The binding site on this 4'-phosphopantetheinyl transferase from Bacillaceae posed a problem of mixed chemistry. Its helices and loops set aromatic and aliphatic side chains among acids and lysines, so a minibinder had to cover greasy surface without stranding charges. All structures and effects on binding described here were computed, and none was measured.

Target sequence: MNVYAVKIPEELSDYEFANYLKGITNERKEELVNNLDRTESIRSLFGILLIQQVLYEKGININNISFCYNDYGKPFLYGQNTVHFNISHSGEWVVCATDILPIGIDIEKIKPIDLKIAKLFFSKEEYEFIKSMPNRTKLFTFYEYWTLKESYVKAVGKGLSIPLDSFSILNNKDMYFLKGEHKSKYYFYQPKFNECYALALCTQNSVRDFKITYFKYKNLIH

Starting binder (91 residues), the initial parent sequence: MSELERNKKLRKEFIELLKKVIKFHLDQAKEIGATDEQIKEVEELGDAYLKEADKLNYAQVDYRSILMDYIFQFEKIIYNYKTDDDYFKKL

Here is the predicted structure of the unmutated complex.
């Protein structure tokens, strides 16, 4: 399991944005320019550039690889069976994870939120756990569970068809696991990152050690 | 499944989730005693987000980000915040 991060610029001039667009196919350029606002376009652009950089460093010829989508919208590499990946972006960060087995990653910028909404997205057990926390930690606990649950759904790759409240993640001494018996074993990880963000990973691979590799956005191949 | 069929299915699933959240928020606003004007604004917000969601192409959009943005806009109405900074100061 490898984890990669790039801090995206707060602003890009039209000239700078056009220059980075050269790094992706004309079809993807039109989708970004015509169908997303500028902020989402920048996040999506650097998501594509980040995974292309990662594949390049793994010795994969990105000109011979097609990005495809499964029936639930999860992107995957056509013609490559040994590299699973997942991408997430929030605020100023784009993150990517790769593994030899299915993987999901989720990042969320921590923003104030009325925690009653957790009733809608978390299992009864998870909601009661969040409610039991000291007030000063409830907000962070909400985003921890949100990102853990999203990372699982992304690892499974079935998108919105898995309701977040249909499964429970339990915590035992900062080790997270799915409640009950499952056909496939999933492992959860929360690397140190940035205090303003929650970051979680879910993979079918049991990993002992990993570290986040940071890129500067100006150094991404384009 | 074709790309068009996939995008239509995913958009429908998102709209159903968004309706569920909008309903939850309307019930919450009434429970906490929101004014008639706040209730009207929340209804208008929900209608606007449903209308925009019907236009979206899933392959190009992070539907979960849109949902979180809706949730944040709802809270600005209910707690009468003008900006993110105003909301953050209250916490």
């Amino acid at each position: 399991m490898n984890v990669y991060a790039v801090k995206i610029p707060e602003e890009l001039s039209d000239y700078e944005f056009a220059n980075y667009l050269k790094g992706i196919t004309n079809e993807r350029k039109e989708e970004l320019v015509n169908n997303l606002d500028r902020t989402e376009s920048i996040r999506s652009l650097f998501g594509i550039l980040l995974i292309q950089q990662v594949l390049y460093e793994k010795g994969i010829n990105i000109n011979n690889i097609s990005f495809c989508y499964n029936d639930y919208g999860k992107p995957f590499l056509y013609g490559q069976n040994t590299v699973h990946f997942n991408i997430s972006h929030s605020g100023e960060w784009v993150v990517c994870a790769t593994d030899i087995l299915p993987i999901g990653i989720d990042i969320e910028k921590i923003k104030p939120i009325d925690l009653k909404i957790a009733k809608l997205f978390f299992s009864k057990e998870e909601y009661e756990f969040i409610k039991s926390m000291p007030n000063r930690t409830k907000l962070f606990t909400f985003y921890e569970y949100w990102t853990l649950k999203e990372s699982y759904v992304k690892a499974v790759g079935k998108g919105l068809s898995i309701p977040l409240d249909s499964f429970s993640i339990l915590n035992n001494k900062d080790m997270y696991f799915l409640k009950g018996e499952h056909k496939s074993k999933y492992y959860f990880y929360q690397p140190k990152f940035n205090e303003c963000y929650a970051l979680a990973l879910c993979t079918q691979n049991s990993v002992r050690d990993f570290k986040i590799t940071y890129f500067k956005y100006k150094n991404l191949i384009h | 499944m074709s790309e068009l069929e996939r995008n239509k299915k995913l958009r429908k699933e998102f709209i159903e989730l968004l309706k569920k959240v909008i309903k939850f928020h309307l019930d919450q606003a009434k429970e906490i005693g929101a004014t008639d004007e706040q209730i009207k604004e929340v209804e208008e917000l929900g209608d606007a987000y449903l209308k925009e969601a019907d236009k979206l192409n899933y392959a190009q959009v992070d539907y979960r980000s849109i949902l979180m943005d809706y949730i944040f806009q709802f809270e600005k109405i209910i707690y009468n915040y003008k900006t993110d900074d105003d909301y953050f100061k209250k916490l």

Each mutant was compared with the parent sequence, meaning the best design up to that point. Edited residues always belonged to the binder.

Introduced together, K9→V and M68→I were predicted to be a large setback for binding. K9, in helix 1, had only grazed the target's Y72. M68, in helix 3, had rested against the target's Y143 and W146, and isoleucine kept both while adding F142. However, the binder's V21 lost the target's L120 and F121. A stiffer, β-branched residue at 68 may have seated the binder differently, though the two edits were not separated.

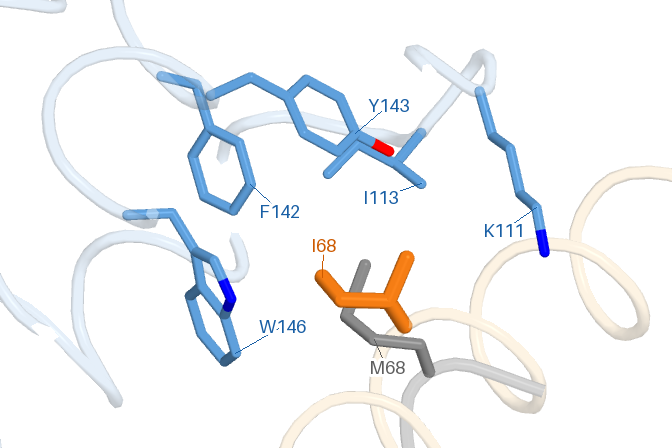
M68→I (old side chain gray, new orange) beside the target's K111, I113, F142, Y143 and W146 (blue). The close-ups each come from a single predicted structure, whose polar contacts are dashed; some don't hold up in repeat predictions, and the text doesn't count them.

With F14→N and V61→A, binding was expected to decrease relative to the parent sequence. Position 14, in helix 1, still met the target's L160, although an amide is a poorer partner for leucine than a phenyl ring. Loop position 61 had no lasting contact in either form. The binder shifted and gave up its contacts from V21 and H25 to the target's L120, F121 and I117.

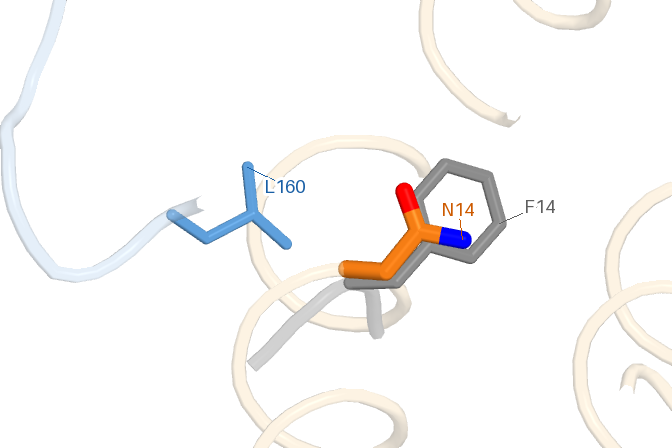
F14→N and the target's L160.

Judged against the parent sequence, V21→I, M68→D and L91→E gave sharply diminished predicted binding. No reliable binding geometry emerged, so new contacts could not be read. The old residues had covered the target's L120 and F121, Y143 and W146, and P112, respectively. Placing carboxylates on two of these nonpolar patches was a plausible cause.

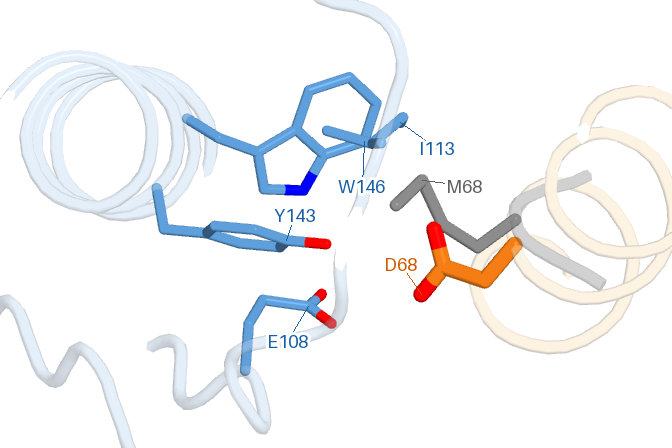
M68→D, laid onto the parent's pose, with the target's E108, I113, Y143 and W146.

The combination of R6→L, I32→V and Y58→A was a neutral change for modelled binding. In helix 1, leucine at 6 kept the target's D71 but lost Y69, and valine at 32 gave up a marginal touch on the target's K116. Alanine at loop position 58 no longer reached the target's G73. These contacts seemed dispensable here, and the parent sequence was retained.

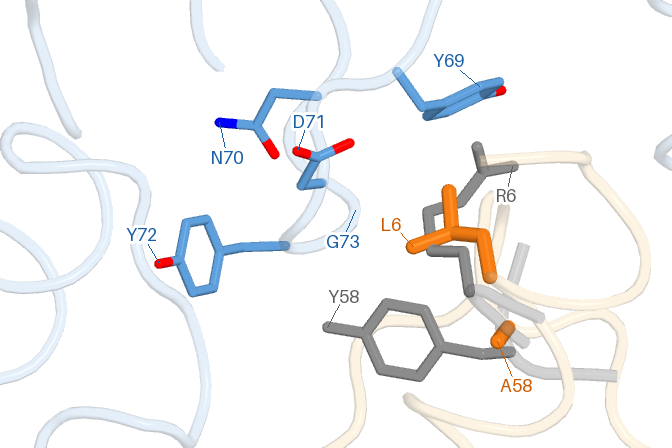
R6→L and Y58→A near the target's Y69 through G73.

Once R6→A and L91→Y were introduced, binding was expected to fall. Alanine kept the target's Y69 but lost D71, while the C-terminal tyrosine lay on the target's P112 as leucine had. The binder's L10 also came away from the target's Y72. Since leucine had been tolerated at 6, side-chain bulk may have mattered there more than charge.

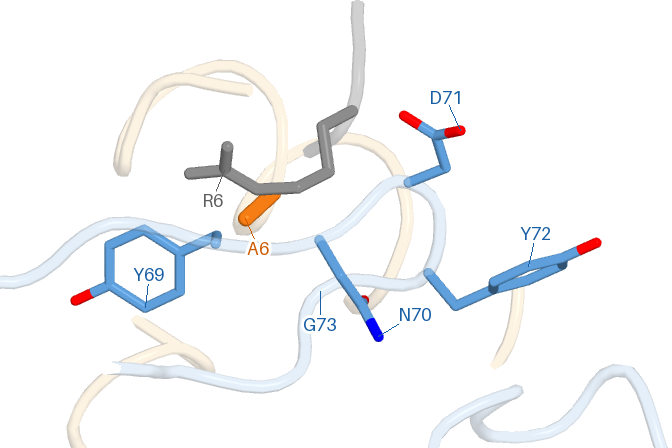
R6→A near the target's Y69 through G73.

The pair H25→D and F72→L conferred weaker predicted binding. Leucine at 72, in helix 3, reached the target's K111 and I113, where phenylalanine had only brushed P112. In helix 1, however, aspartate nearly lost histidine's contact with the target's I117, and the binder's Q28 stopped hydrogen bonding to the target's D114. A short acid probably suited this partly greasy edge poorly.

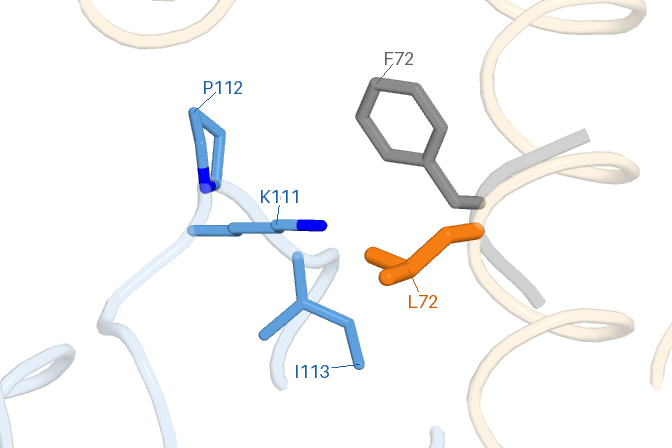
F72→L with the target's K111, P112 and I113.

Introduced into helix 1, E13→D and V21→A were a predicted setback. The shorter acid still lay against the target's L160. Alanine, though, hardly reached the target's L120 and lost F121, both of which valine had covered, and the binder's F24 also left L120. Thinner hydrophobic packing was the likely cost.

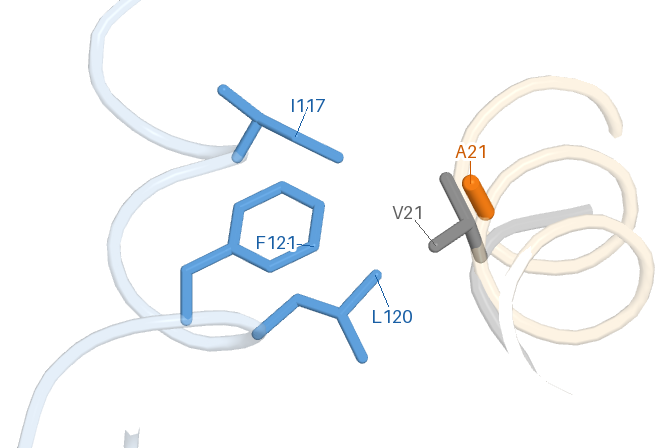
V21→A with the target's I117, L120 and F121.

With the loop edits Y58→I and A59→M, binding was expected to stay level. Isoleucine lost the target's G73, but methionine took it up and settled against Y69, which alanine had only skimmed. The binder shifted, apparently trading one contact for another, and neither edit was kept.

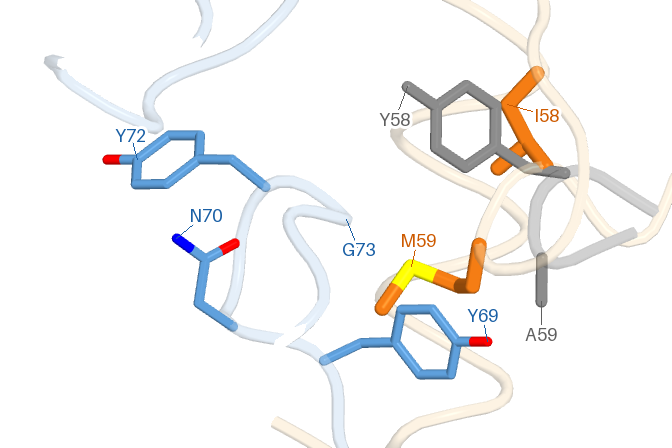
A59→M and Y58→I with the target's Y69, N70, Y72 and G73.

Compared with the parent sequence, L10→P and F14→L reduced modelled binding. L10 had rested on the target's Y72 and F14 on its L160, and both replacements made only glancing contact. Proline also lacks the backbone NH that a helix needs, so it may have distorted helix 1.

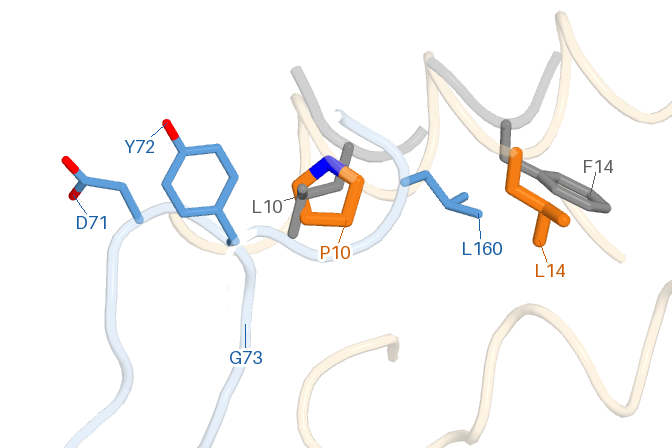
L10→P and F14→L with the target's D71, Y72, G73 and L160.

Together, Q60→M and R64→K were a predicted improvement for binding. Loop residue Q60 had hydrogen bonded to the target's N35 and touched E31 and L36. Methionine instead reached the target's L32 and I48, good partners for a nonpolar chain, and its backbone hydrogen bonded to E31. In helix 3, R64 had formed a salt bridge with the target's E150 and touched L160. Lysine paired with the target's D106 and E108 while lying against W146 and E150. The binder's Y58 also settled onto the target's E31, N35 and L36. Neither edit could be credited alone, and both entered the parent sequence.

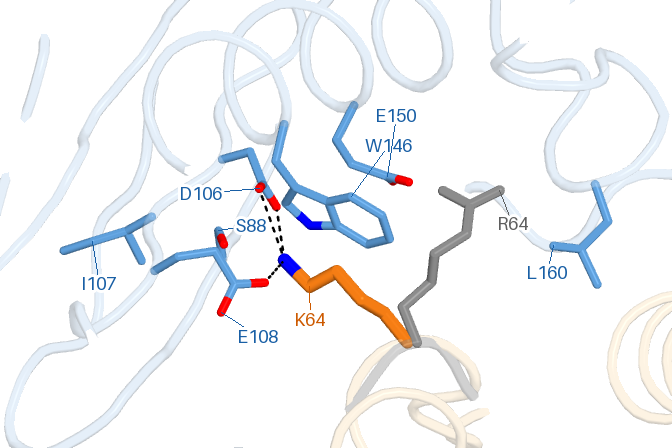
R64→K among the target's S88, D106, I107, E108, W146, E150 and L160.

When N57→Y and V61→N were added to this new parent sequence, binding was expected to decrease. Neither loop position held a stable contact before or after. Nearby, the binder's Y58 lost the target's N35 and L36, and A59 lost a backbone hydrogen bond to the target's E31, suggesting an indirect effect on loop shape.

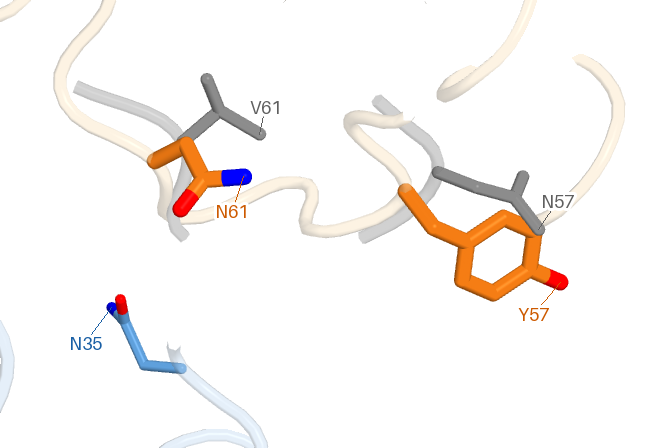
V61→N and N57→Y with the target's N35.

Judged against the parent sequence, R6→Q, K9→S and Q28→D in helix 1 diminished predicted binding. Glutamine at 6 loosened the contacts with the target's Y69 and D71, and position 9 remained peripheral. Aspartate at 28 gained a salt bridge to the target's K116, but replaced a hydrogen bond to the target's D114 with a close approach of two acids, which may have offset that gain.

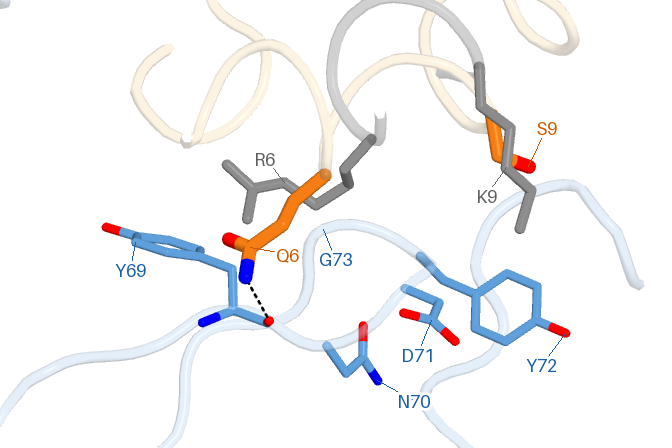
R6→Q and K9→S near the target's Y69 through G73.

The edits M60→R and F72→D were a setback for modelled binding. Arginine formed a salt bridge with the target's E31, but came near the target's positive R28 and abandoned L32 and I48. F72 had lain on the target's K111 and I113 in this parent, whereas aspartate scarcely reached K111. Both edits exchanged nonpolar packing for charge, apparently a poor trade.

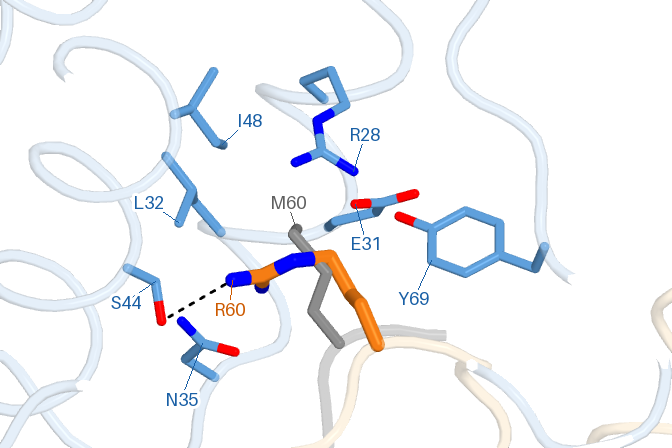
M60→R among the target's R28, E31, L32, N35, S44, I48 and Y69.

With E3→S, A59→S and F72→N, binding was expected to weaken. Serine at 3 removed an acid from beside the target's E27 and E31, in principle a relief. But serine at 59 lost the backbone hydrogen bond to E31 and most contact with the target's Y69, and asparagine at 72 left the target's K111 and I113. The binder's Y58 lost its packing too, and these losses probably dominated.

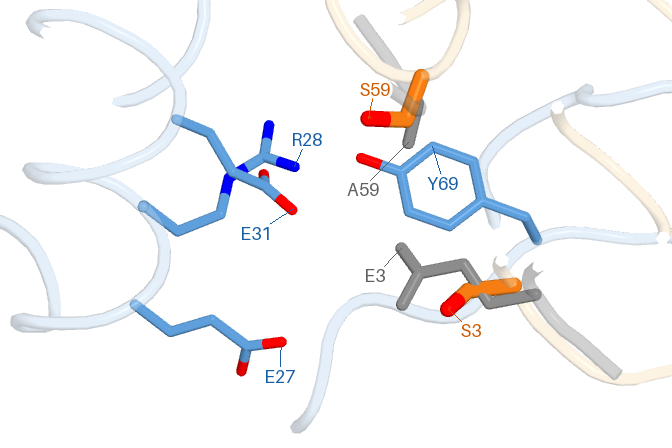
A59→S and E3→S with the target's E27, R28, E31 and Y69.

Against the parent sequence, N57→Y, E75→T and Y79→S conferred improved predicted binding. Tyrosine at 57 now hydrogen bonded to the target's N35, which it had not done alongside V61→N. In helix 3, threonine at 75 kept glutamate's packing on the target's I113 and D114 and its hydrogen bond to the D114 backbone. Serine at 79 gave up tyrosine's contacts with D114. Removing a negative charge beside that aspartate may have helped, though no mutant isolated it. All three edits were carried forward.

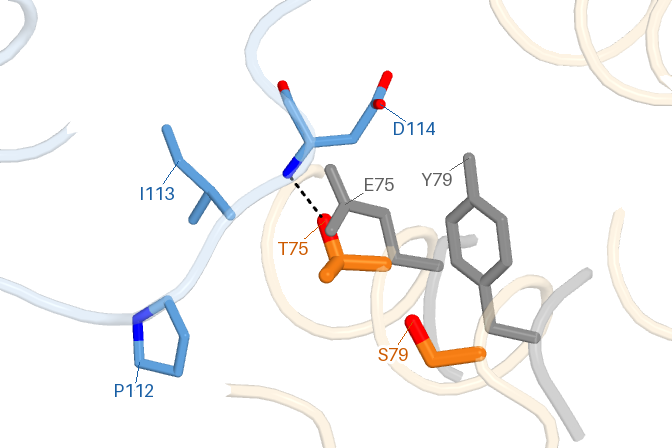
E75→T and Y79→S with the target's P112, I113 and D114.

Introduced into the updated parent sequence, V61→N, D62→N and F72→Q were predicted to set binding back. In the loop, asparagine at 61 made only faint contacts, and asparagine at 62 removed a like charge near the target's E40 but loosened packing on H89. Glutamine at 72 kept the target's K111 and hydrogen bonded to Y143, yet lost P112 and I113. The new bond may not have repaid the lost aromatic packing.

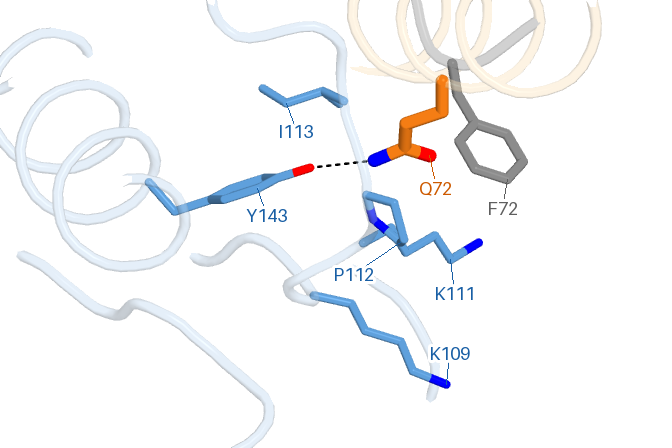
F72→Q with the target's K109, K111, P112, I113 and Y143.

The best design overall carried N57→Y, Q60→M, R64→K, E75→T and Y79→S. It had a confidently modelled interface and was predicted to bind far better than the starting binder.

Final sequence: MSELERNKKLRKEFIELLKKVIKFHLDQAKEIGATDEQIKEVEELGDAYLKEADKLYYAMVDYKSILMDYIFQFTKIISNYKTDDDYFKKL

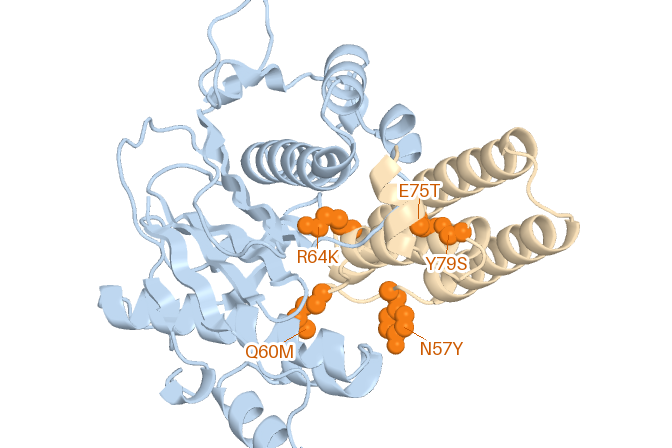
The final complex, with the target pale blue, the binder pale orange and side chains that differ from the start as orange spheres.

Because edits came in groups, the preferences at single positions remained inferences. In helix 1, the predictions favored hydrophobic side chains: L10 on the target's Y72, F14 on its L160, and V21 and F24 on its I117, L120 and F121 patch, with a neutral amide at 28 facing the target's D114. In the binder's loop, they favored Y57 and Y58 by the target's N35, A59 bonding through its backbone to the target's E31, and nonpolar M60 on the target's L32. In helix 3, they favored lysine at 64 near the target's acids, flexible M68 on the target's Y143 and W146, aromatic F72 on its K111 to I113 stretch, and uncharged T75 beside its D114. They argued against charges on nonpolar patches, acids next to D114, smaller side chains at 14, 21 or 72, proline in helix 1, and replacing V61, which appeared only in weaker mutants despite valine having no stable contact of its own.